# Side-chain replacements in a nanobody against a Georgenia Hpt domain

The target is an Hpt domain-containing protein from Georgenia.

Target sequence: MVDRSSVTQLLGEVGATATAGMIDRFLDMLPARVARLRRAVAAGELPELRDATLSLGCSATMLGAHPLAAACERCRTTDRASAQTALAEVERVAPLTSQELLSALPGLSSGR

Starting nanobody, numbered sequentially along the chain: EVQLVESGGGLVQAGGSLRLSCVASGITIGSRTMAWYRQPPGNERDWVATIHREITVYADSVKGRFTVSRDNAKNTLYLQMNSLEPEDTATYYCWDFRSKIWGQGTLVTVSS

This is the structural model for those sequences.
Amino acid sequence: MVDRSSVTQLLGEVGATATAGMIDRFLDMLPARVARLRRAVAAGELPELRDATLSLGCSATMLGAHPLAAACERCRTTDRASAQTALAEVERVAPLTSQELLSALPGLSSGR
Amino acid sequence: EVQLVESGGGLVQAGGSLRLSCVASGITIGSRTMAWYRQPPGNERDWVATIHREITVYADSVKGRFTVSRDNAKNTLYLQMNSLEPEDTATYYCWDFRSKIWGQGTLVTVSS
Repeated sequence: MVDRSSVTQLLGEVGATATAGMIDRFLDMLPARVARLRRAVAAGELPELRDATLSLGCSATMLGAHPLAAACERCRTTDRASAQTALAEVERVAPLTSQELLSALPGLSSGR
Repeated sequence: EVQLVESGGGLVQAGGSLRLSCVASGITIGSRTMAWYRQPPGNERDWVATIHREITVYADSVKGRFTVSRDNAKNTLYLQMNSLEPEDTATYYCWDFRSKIWGQGTLVTVSS
């Protein structure tokens, strides 16, 4: 779910403390971002769905969460008939992505 | 000032169970990324488990036997340890990723 080379690149660009902070903030905000997508789909509001995926998809790409980024892209480009299927993929992948990102934190913050 | 105080350690026979507590002050642990680490005698600290909201991840050596939870009303993090083995003997520490504060630790000794 998470490409380690993207996390390693981020670590080299901004350091371990900043990378861990980005992961922590992403995990903290993820439930609300998924809920926003869910509300947009339930309301049939494709423009809102596209807006709701913008920062989530970008953050997922930056952190190497490519399956989540791809699921977000499908949501961004979906039509009304396929929107529920696109949302279901985000909802399936998001907790797996969270688990992998959370597993990465000890190596970034242990102070070794 | 942030303080973490672990308790609940002691002597237990192999196969037994023990529940550790980590009482926090100076922070509210509810949405914090928190972890348990352990330091076996004469060895380096090893990561045990991490929790962020409802998401938990565990080191392979404890998966299925240990469970992390928290009680936000008591501002307390727990580690439930079941099916204990002599290799689990260590001083156990809780850790707050944001403040980078360790507790003083609580000793768990598992006899064969």

All structures and binding outcomes here are computed, and none has been checked by experiment.

## The loops facing target D24 and L105

Relative to the starting design, which serves as the baseline, T33Y/T56Q/K100N is predicted to diminish binding. In the baseline, T33 of CDR1 hydrogen-bonds to target D24, while T56 and K100 only graze target Q99 and T17. The variant has no reliable modelled pose. A tyrosine ring may be too large for position 33, although the three effects cannot be separated.

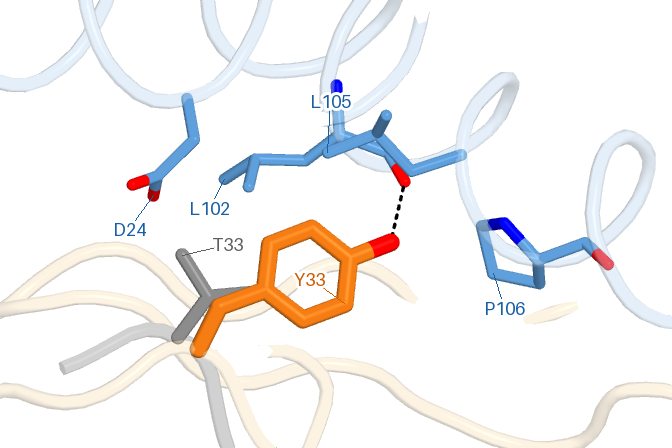
T33Y beside target D24, L102, L105 and P106, with the old side chain in gray, the new one in orange and target residues in blue. Throughout, dashed lines are the polar contacts of just the one model drawn; the text goes by what most predictions agree on, which may be fewer bonds.

T33H/T50I/R53Y is also predicted to diminish binding, and its placement is uncertain. Besides T33, it alters T50, which rests against target L102, and R53, which forms a salt bridge with target D28, hydrogen-bonds to its backbone and lies against target P31. Tyrosine cannot supply the charge for that salt bridge, one plausible cost.

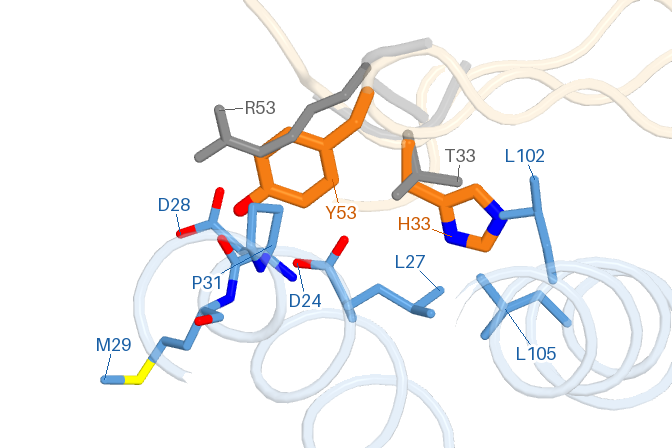
T33H and R53Y superimposed on the baseline pose, near target D24, L27, D28 and P31.

The CDR3 pair W95F/F97M leaves predicted binding essentially unchanged. Either aromatic residue at 95 makes only a glancing contact with target S109. M97 keeps the contact that F97 has with target L105 but loses the one with S109, suggesting that hydrophobic cover of the leucine matters more. The starting design remains the baseline.

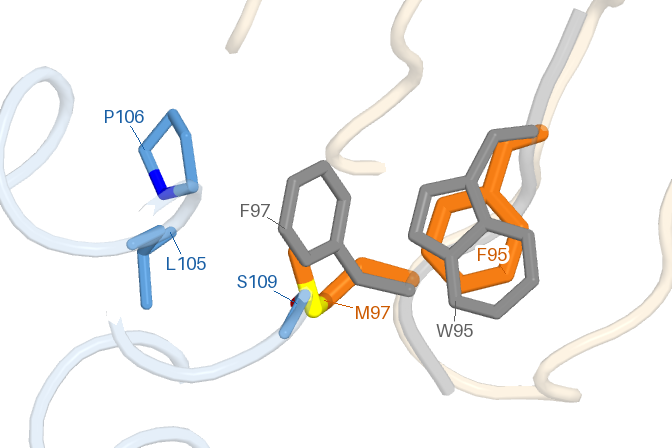
F97M and W95F with target L105, P106 and S109.

## CDR2 and the helix carrying target L102

Predicted binding diminishes with R53H/I55R/V57F, for which no convincing complex emerges. Baseline I55 and V57 both sit against target Q99 and L102. The replacements bring a long charged chain and a bulky ring to this patch while removing the arginine that pairs with target D28. Any of these could be responsible.

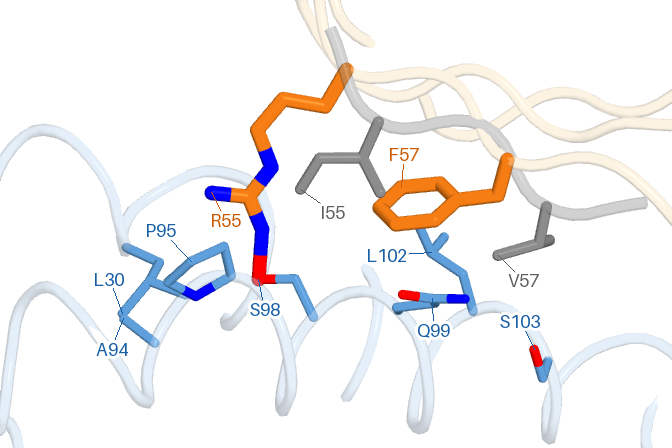
I55R and V57F near target S98, Q99, L102 and S103.

I51T/I55T/V57T is likewise predicted to diminish binding, leaving the pose unresolved. I51 only brushes target L102, whereas I55 and V57 lean directly on it. Threonine keeps their branched shape but adds a hydroxyl, which may be poorly satisfied beside a leucine.

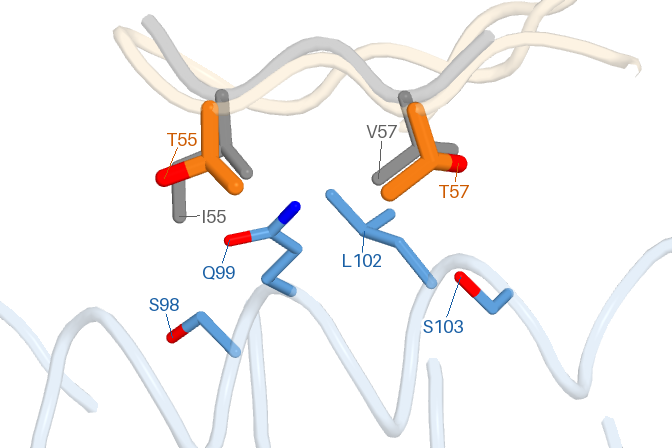
I55T and V57T with target S98, Q99, L102 and S103.

For T50D/T56W/F97I, the prediction is diminished binding, with no dependable pose. T50D places a carboxylate where threonine meets target L102, and burying a charge there would probably be costly. The variant also enlarges the peripheral T56 and removes the F97 ring from target L105 and S109.

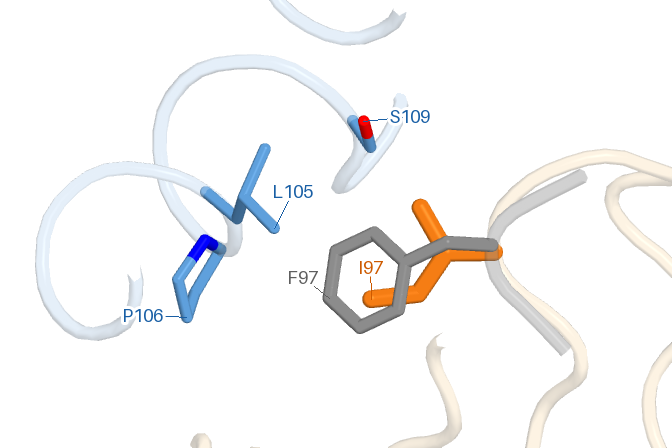
F97I superimposed on the baseline pose, beside target L105, P106 and S109.

## CDR1 and the acidic patch at target D24 and D28

R32H/T33I is predicted to boost binding substantially and becomes the baseline. I33 gives up the threonine's hydrogen bond to target D24 and instead nestles among target D24, L27, L102 and L105. Filling this largely hydrophobic space is a reasonable explanation. Neither R32 nor H32 contacts the target consistently, but an indirect contribution from that replacement cannot be excluded.

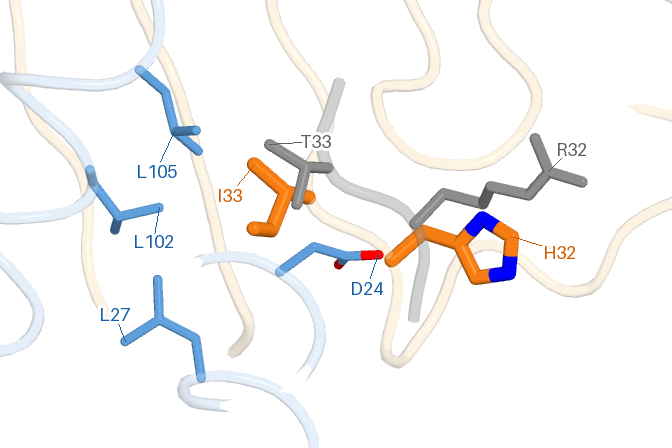
T33I and R32H with target D24, L27, L102 and L105.

S31R/I33T/T50N is predicted to boost binding further, and all three replacements are carried forward. Where S31 scarcely reaches target D28, R31 lies against it and forms a salt bridge. The restored T33 trades the leucine contacts for hydrogen bonds to target D24 through both side chain and backbone. N50 turns a marginal contact with target L102 into a close one, including a hydrogen bond to its backbone.

Nearby, H52 and R53 gain hydrogen bonds to the backbones of target L27 and D28, respectively, and H52 settles against D28. The polar network as a whole appears to outweigh the lost packing, so isoleucine at 33 is not essential.

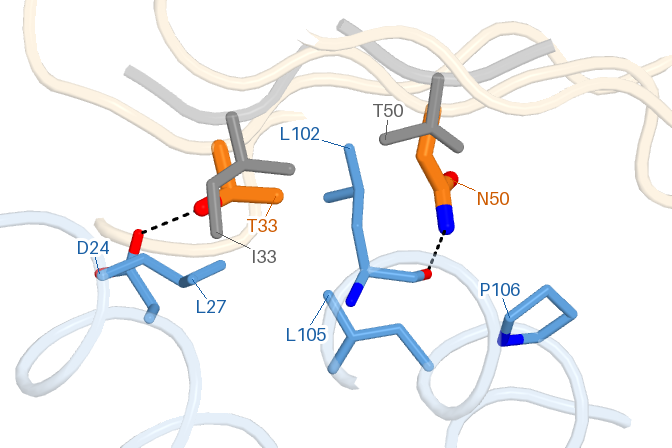
I33T and T50N near target D24, L27, L102, L105 and P106.

## CDR3 and the flanks of the acidic patch

A large drop in binding is predicted for V57L/W95M/R98N, which cannot be placed reliably on the target. In the baseline, V57 touches target L102 and S103, and W95 has no persistent contact. R98 forms salt bridges with target D24 and D28, despite lying against the positively charged target R25. Asparagine is shorter and neutral, so losing those bridges is a likely contributor.

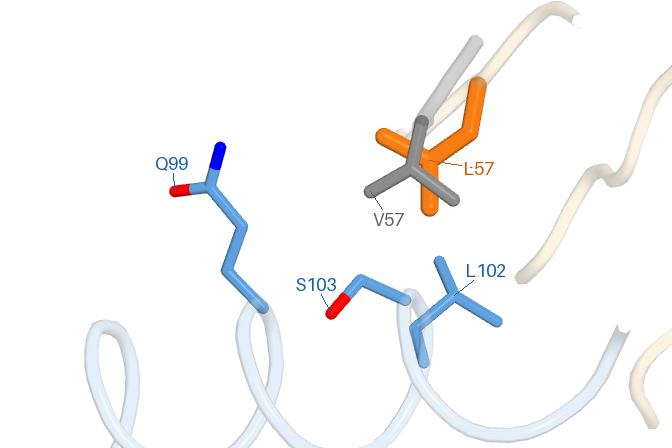
V57L beside target Q99, L102 and S103.

R31G/H32M/V57T is predicted to diminish binding sharply, again without a settled pose. Glycine removes the R31 salt bridge to target D28 and may loosen CDR1. H32 has only a faint contact with target D24, and V57T adds polarity beside target L102 and S103. Their individual shares are unknown.

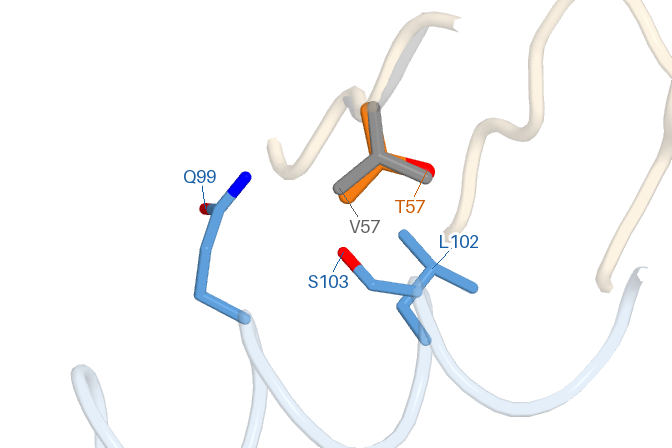
V57T with target Q99, L102 and S103.

With R31P/I51V/F97N, predicted binding is greatly diminished. P31 hardly reaches target D28, and the salt bridge is gone, while V51 remains as marginal to target L102 as I51. N97 hydrogen-bonds to the backbone of target A20 but no longer covers target L105, which T33 now touches. H52 also loses its packing against target D28, and V57 against target S103. The new contacts apparently do not offset the lost charge pairing and hydrophobic cover.

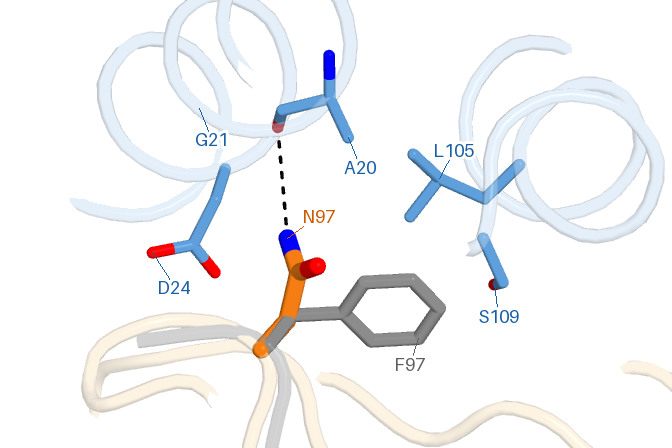
F97N near target A20, G21, D24, L105 and S109.

R31K/T33S/R98Y is predicted to diminish binding markedly and yields no trustworthy pose. Lysine retains the charge that R31 presents to target D28, and serine retains the hydroxyl that T33 offers target D24. Tyrosine, however, cannot reproduce the R98 salt bridges to these aspartates. It is the least conservative replacement, though the other two are not thereby shown to be harmless.

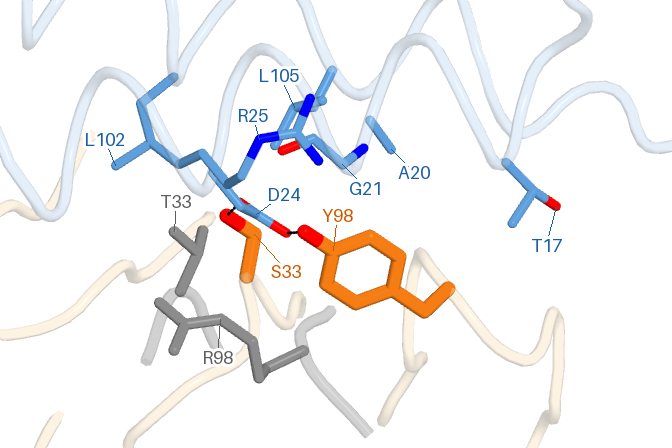
T33S and R98Y near target A20, G21, D24, R25 and L105.

Modelled binding diminishes steeply with T33Y/H52F/K100Y, and the binder's position is uncertain. Baseline H52 lies against target L27, D28 and L102 and hydrogen-bonds to the L27 backbone, which a phenylalanine side chain cannot do. Y33 may crowd the neighbouring space at target D24, and Y100 replaces a lysine resting on target T17.

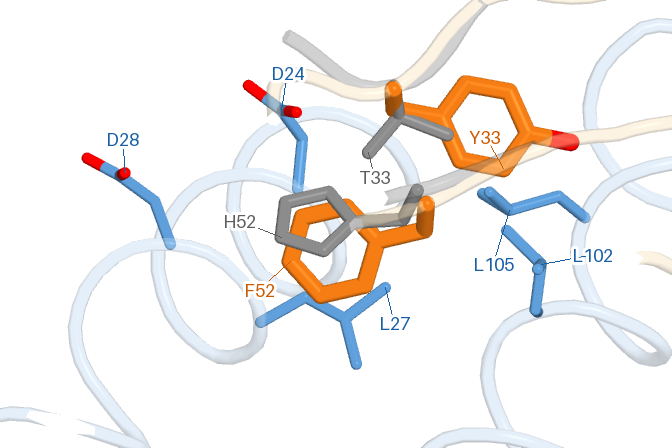
T33Y and H52F superimposed on the baseline pose, with target D24, L27, D28, L102 and L105.

## CDR2 along target S98 to S103

I55L/V57D/S99N is predicted to boost binding and becomes the baseline. L55 contacts target S98 in place of Q99 and L102. D57 gives up the valine's contact with target L102 but stays against S103 and gains a hydrogen bond to it, a natural pairing of carboxylate and hydroxyl. Binder residue 99 has no lasting contact before or after. Elsewhere, F97 gains target A20 and H52 loses target L102. The new hydrogen bond may help, but no variant isolates it.

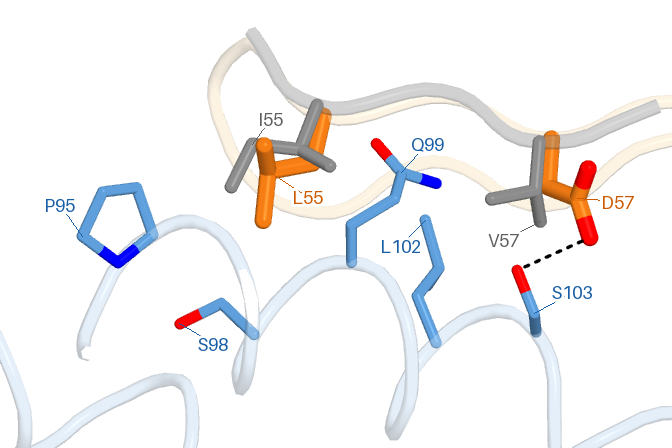
V57D and I55L with target P95, S98, Q99, L102 and S103.

H32Y/N50V/R53Y is predicted to diminish binding greatly, with no credible complex. Valine lacks the amide with which N50 can bond to the backbone of target L102, and tyrosine removes the R53 salt bridge to target D28. Y32 replaces a histidine that only skims target D24. Losing polar anchors on both helices could account for the result.

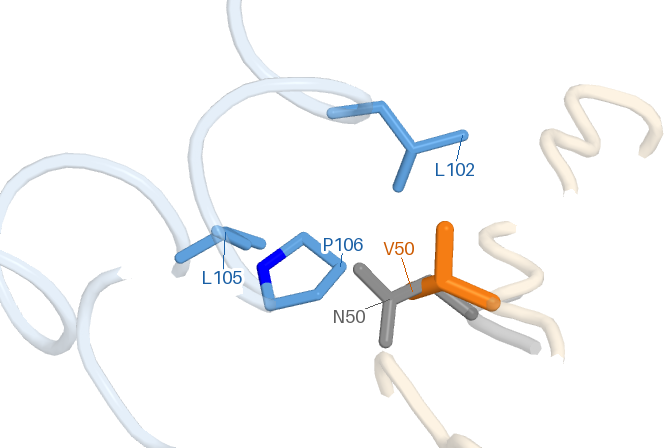
N50V beside target L102, L105 and P106.

## The residues surrounding target D24 and L27

Diminished binding is predicted for R31T/T33G/F97Y. T31 makes only slight contact with target D28 and forms no salt bridge. G33 keeps the backbone hydrogen bond to target D24 but loses the threonine's side-chain bond and its packing against D24 and L105. Y97 still covers target L105 while exchanging A20 for D24. H52 redirects its hydrogen bonding from target L27 to D24, which may partly compensate.

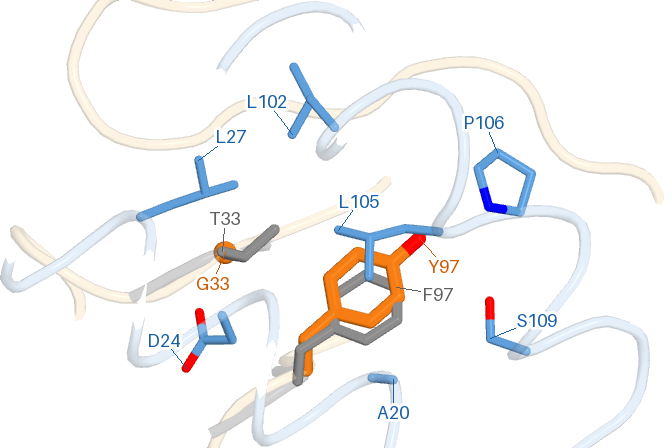
F97Y and T33G near target A20, D24, L27, L102 and L105.

H32Y/T33F/R53S is predicted to diminish binding considerably, and no pose is well supported. Phenylalanine replaces the T33 hydroxyl at target D24 with a large ring, next to a second new ring at the peripheral position 32. Serine has neither the reach nor the charge that R53 brings to target D28 and P31. Crowding and lost charge pairing are both plausible causes.

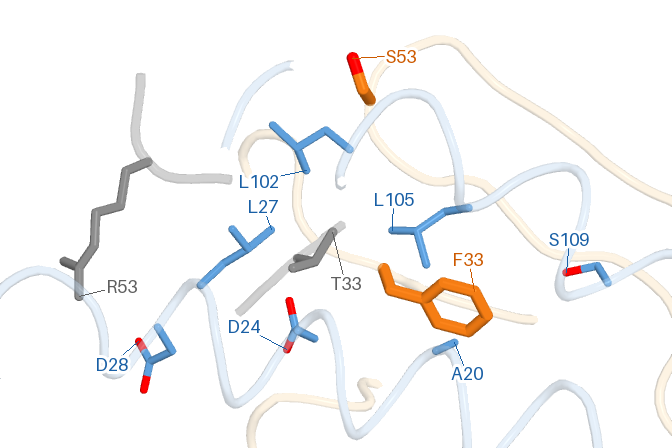
T33F and R53S with target D24, L27, D28, L102 and L105.

F97Y/R98Q brings a large predicted decline in binding. Y97 preserves the F97 contacts with target A20 and L105 and adds D24. Q98, by contrast, barely reaches target D24 and loses the salt bridges to D24 and D28. The contacts point to R98Q as the main cost, although it is not tested alone. Escaping the like charge of target R25 appears to be little compensation.

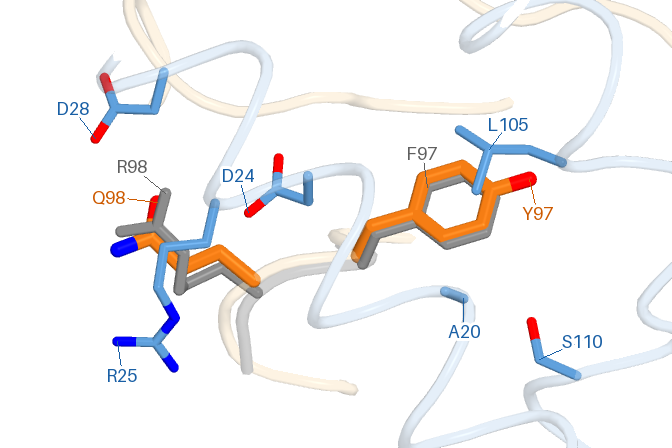
F97Y and R98Q near target A20, D24, R25, D28 and L105.

N50M/H52V/L55Q is predicted to diminish binding severely, leaving no clear placement. Methionine and valine lack the side-chain donors that N50 and H52 offer the backbones of target L102 and L27. Q55 also makes the contact with target S98 more polar. The result is consistent with a need for those backbone hydrogen bonds.

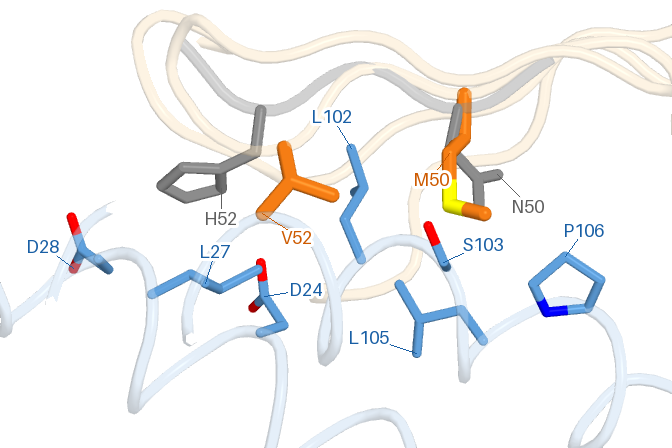
H52V and N50M superimposed on the baseline pose, near target D24, L27, D28 and L102.

## The complete interface

The best design is the baseline established by I55L/V57D/S99N. It differs from the start by S31R/R32H/T50N/I55L/V57D/S99N, has a confidently modelled interface and is predicted to bind far better.

Final nanobody: EVQLVESGGGLVQAGGSLRLSCVASGITIGRHTMAWYRQPPGNERDWVANIHRELTDYADSVKGRFTVSRDNAKNTLYLQMNSLEPEDTATYYCWDFRNKIWGQGTLVTVSS

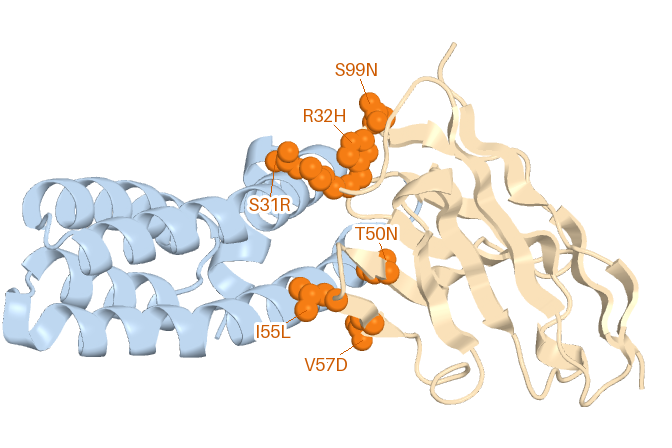
The whole final complex, with the target in pale blue, the binder in pale orange and side chains that differ from the start as orange spheres.

## What the predictions favor on this target

The predictions favor arginines at binder positions 31, 53 and 98 around target D28, with R98 also reaching target D24. Every variant that replaces one of these arginines has diminished predicted binding, though always alongside other replacements. Position 33 suits a compact, branched side chain, either threonine bonding to target D24 or isoleucine meeting the neighbouring leucines. N50 and H52 supply hydrogen bonds to the backbones of target L102 and L27.

Position 97 appears to need a hydrophobic side chain covering target L105, with phenylalanine retained and methionine tolerated in the starting design. Along the same helix, the favored combination places L55 on target S98 and D57 at target S103, while binder Y37, W47 and W102 meet target S109, P106 and R112 from the framework.

The predictions argue against rings or very small residues at 33, nonpolar replacements for N50 and H52, a small polar residue at 97, and neutral residues in place of the arginines facing the acidic patch.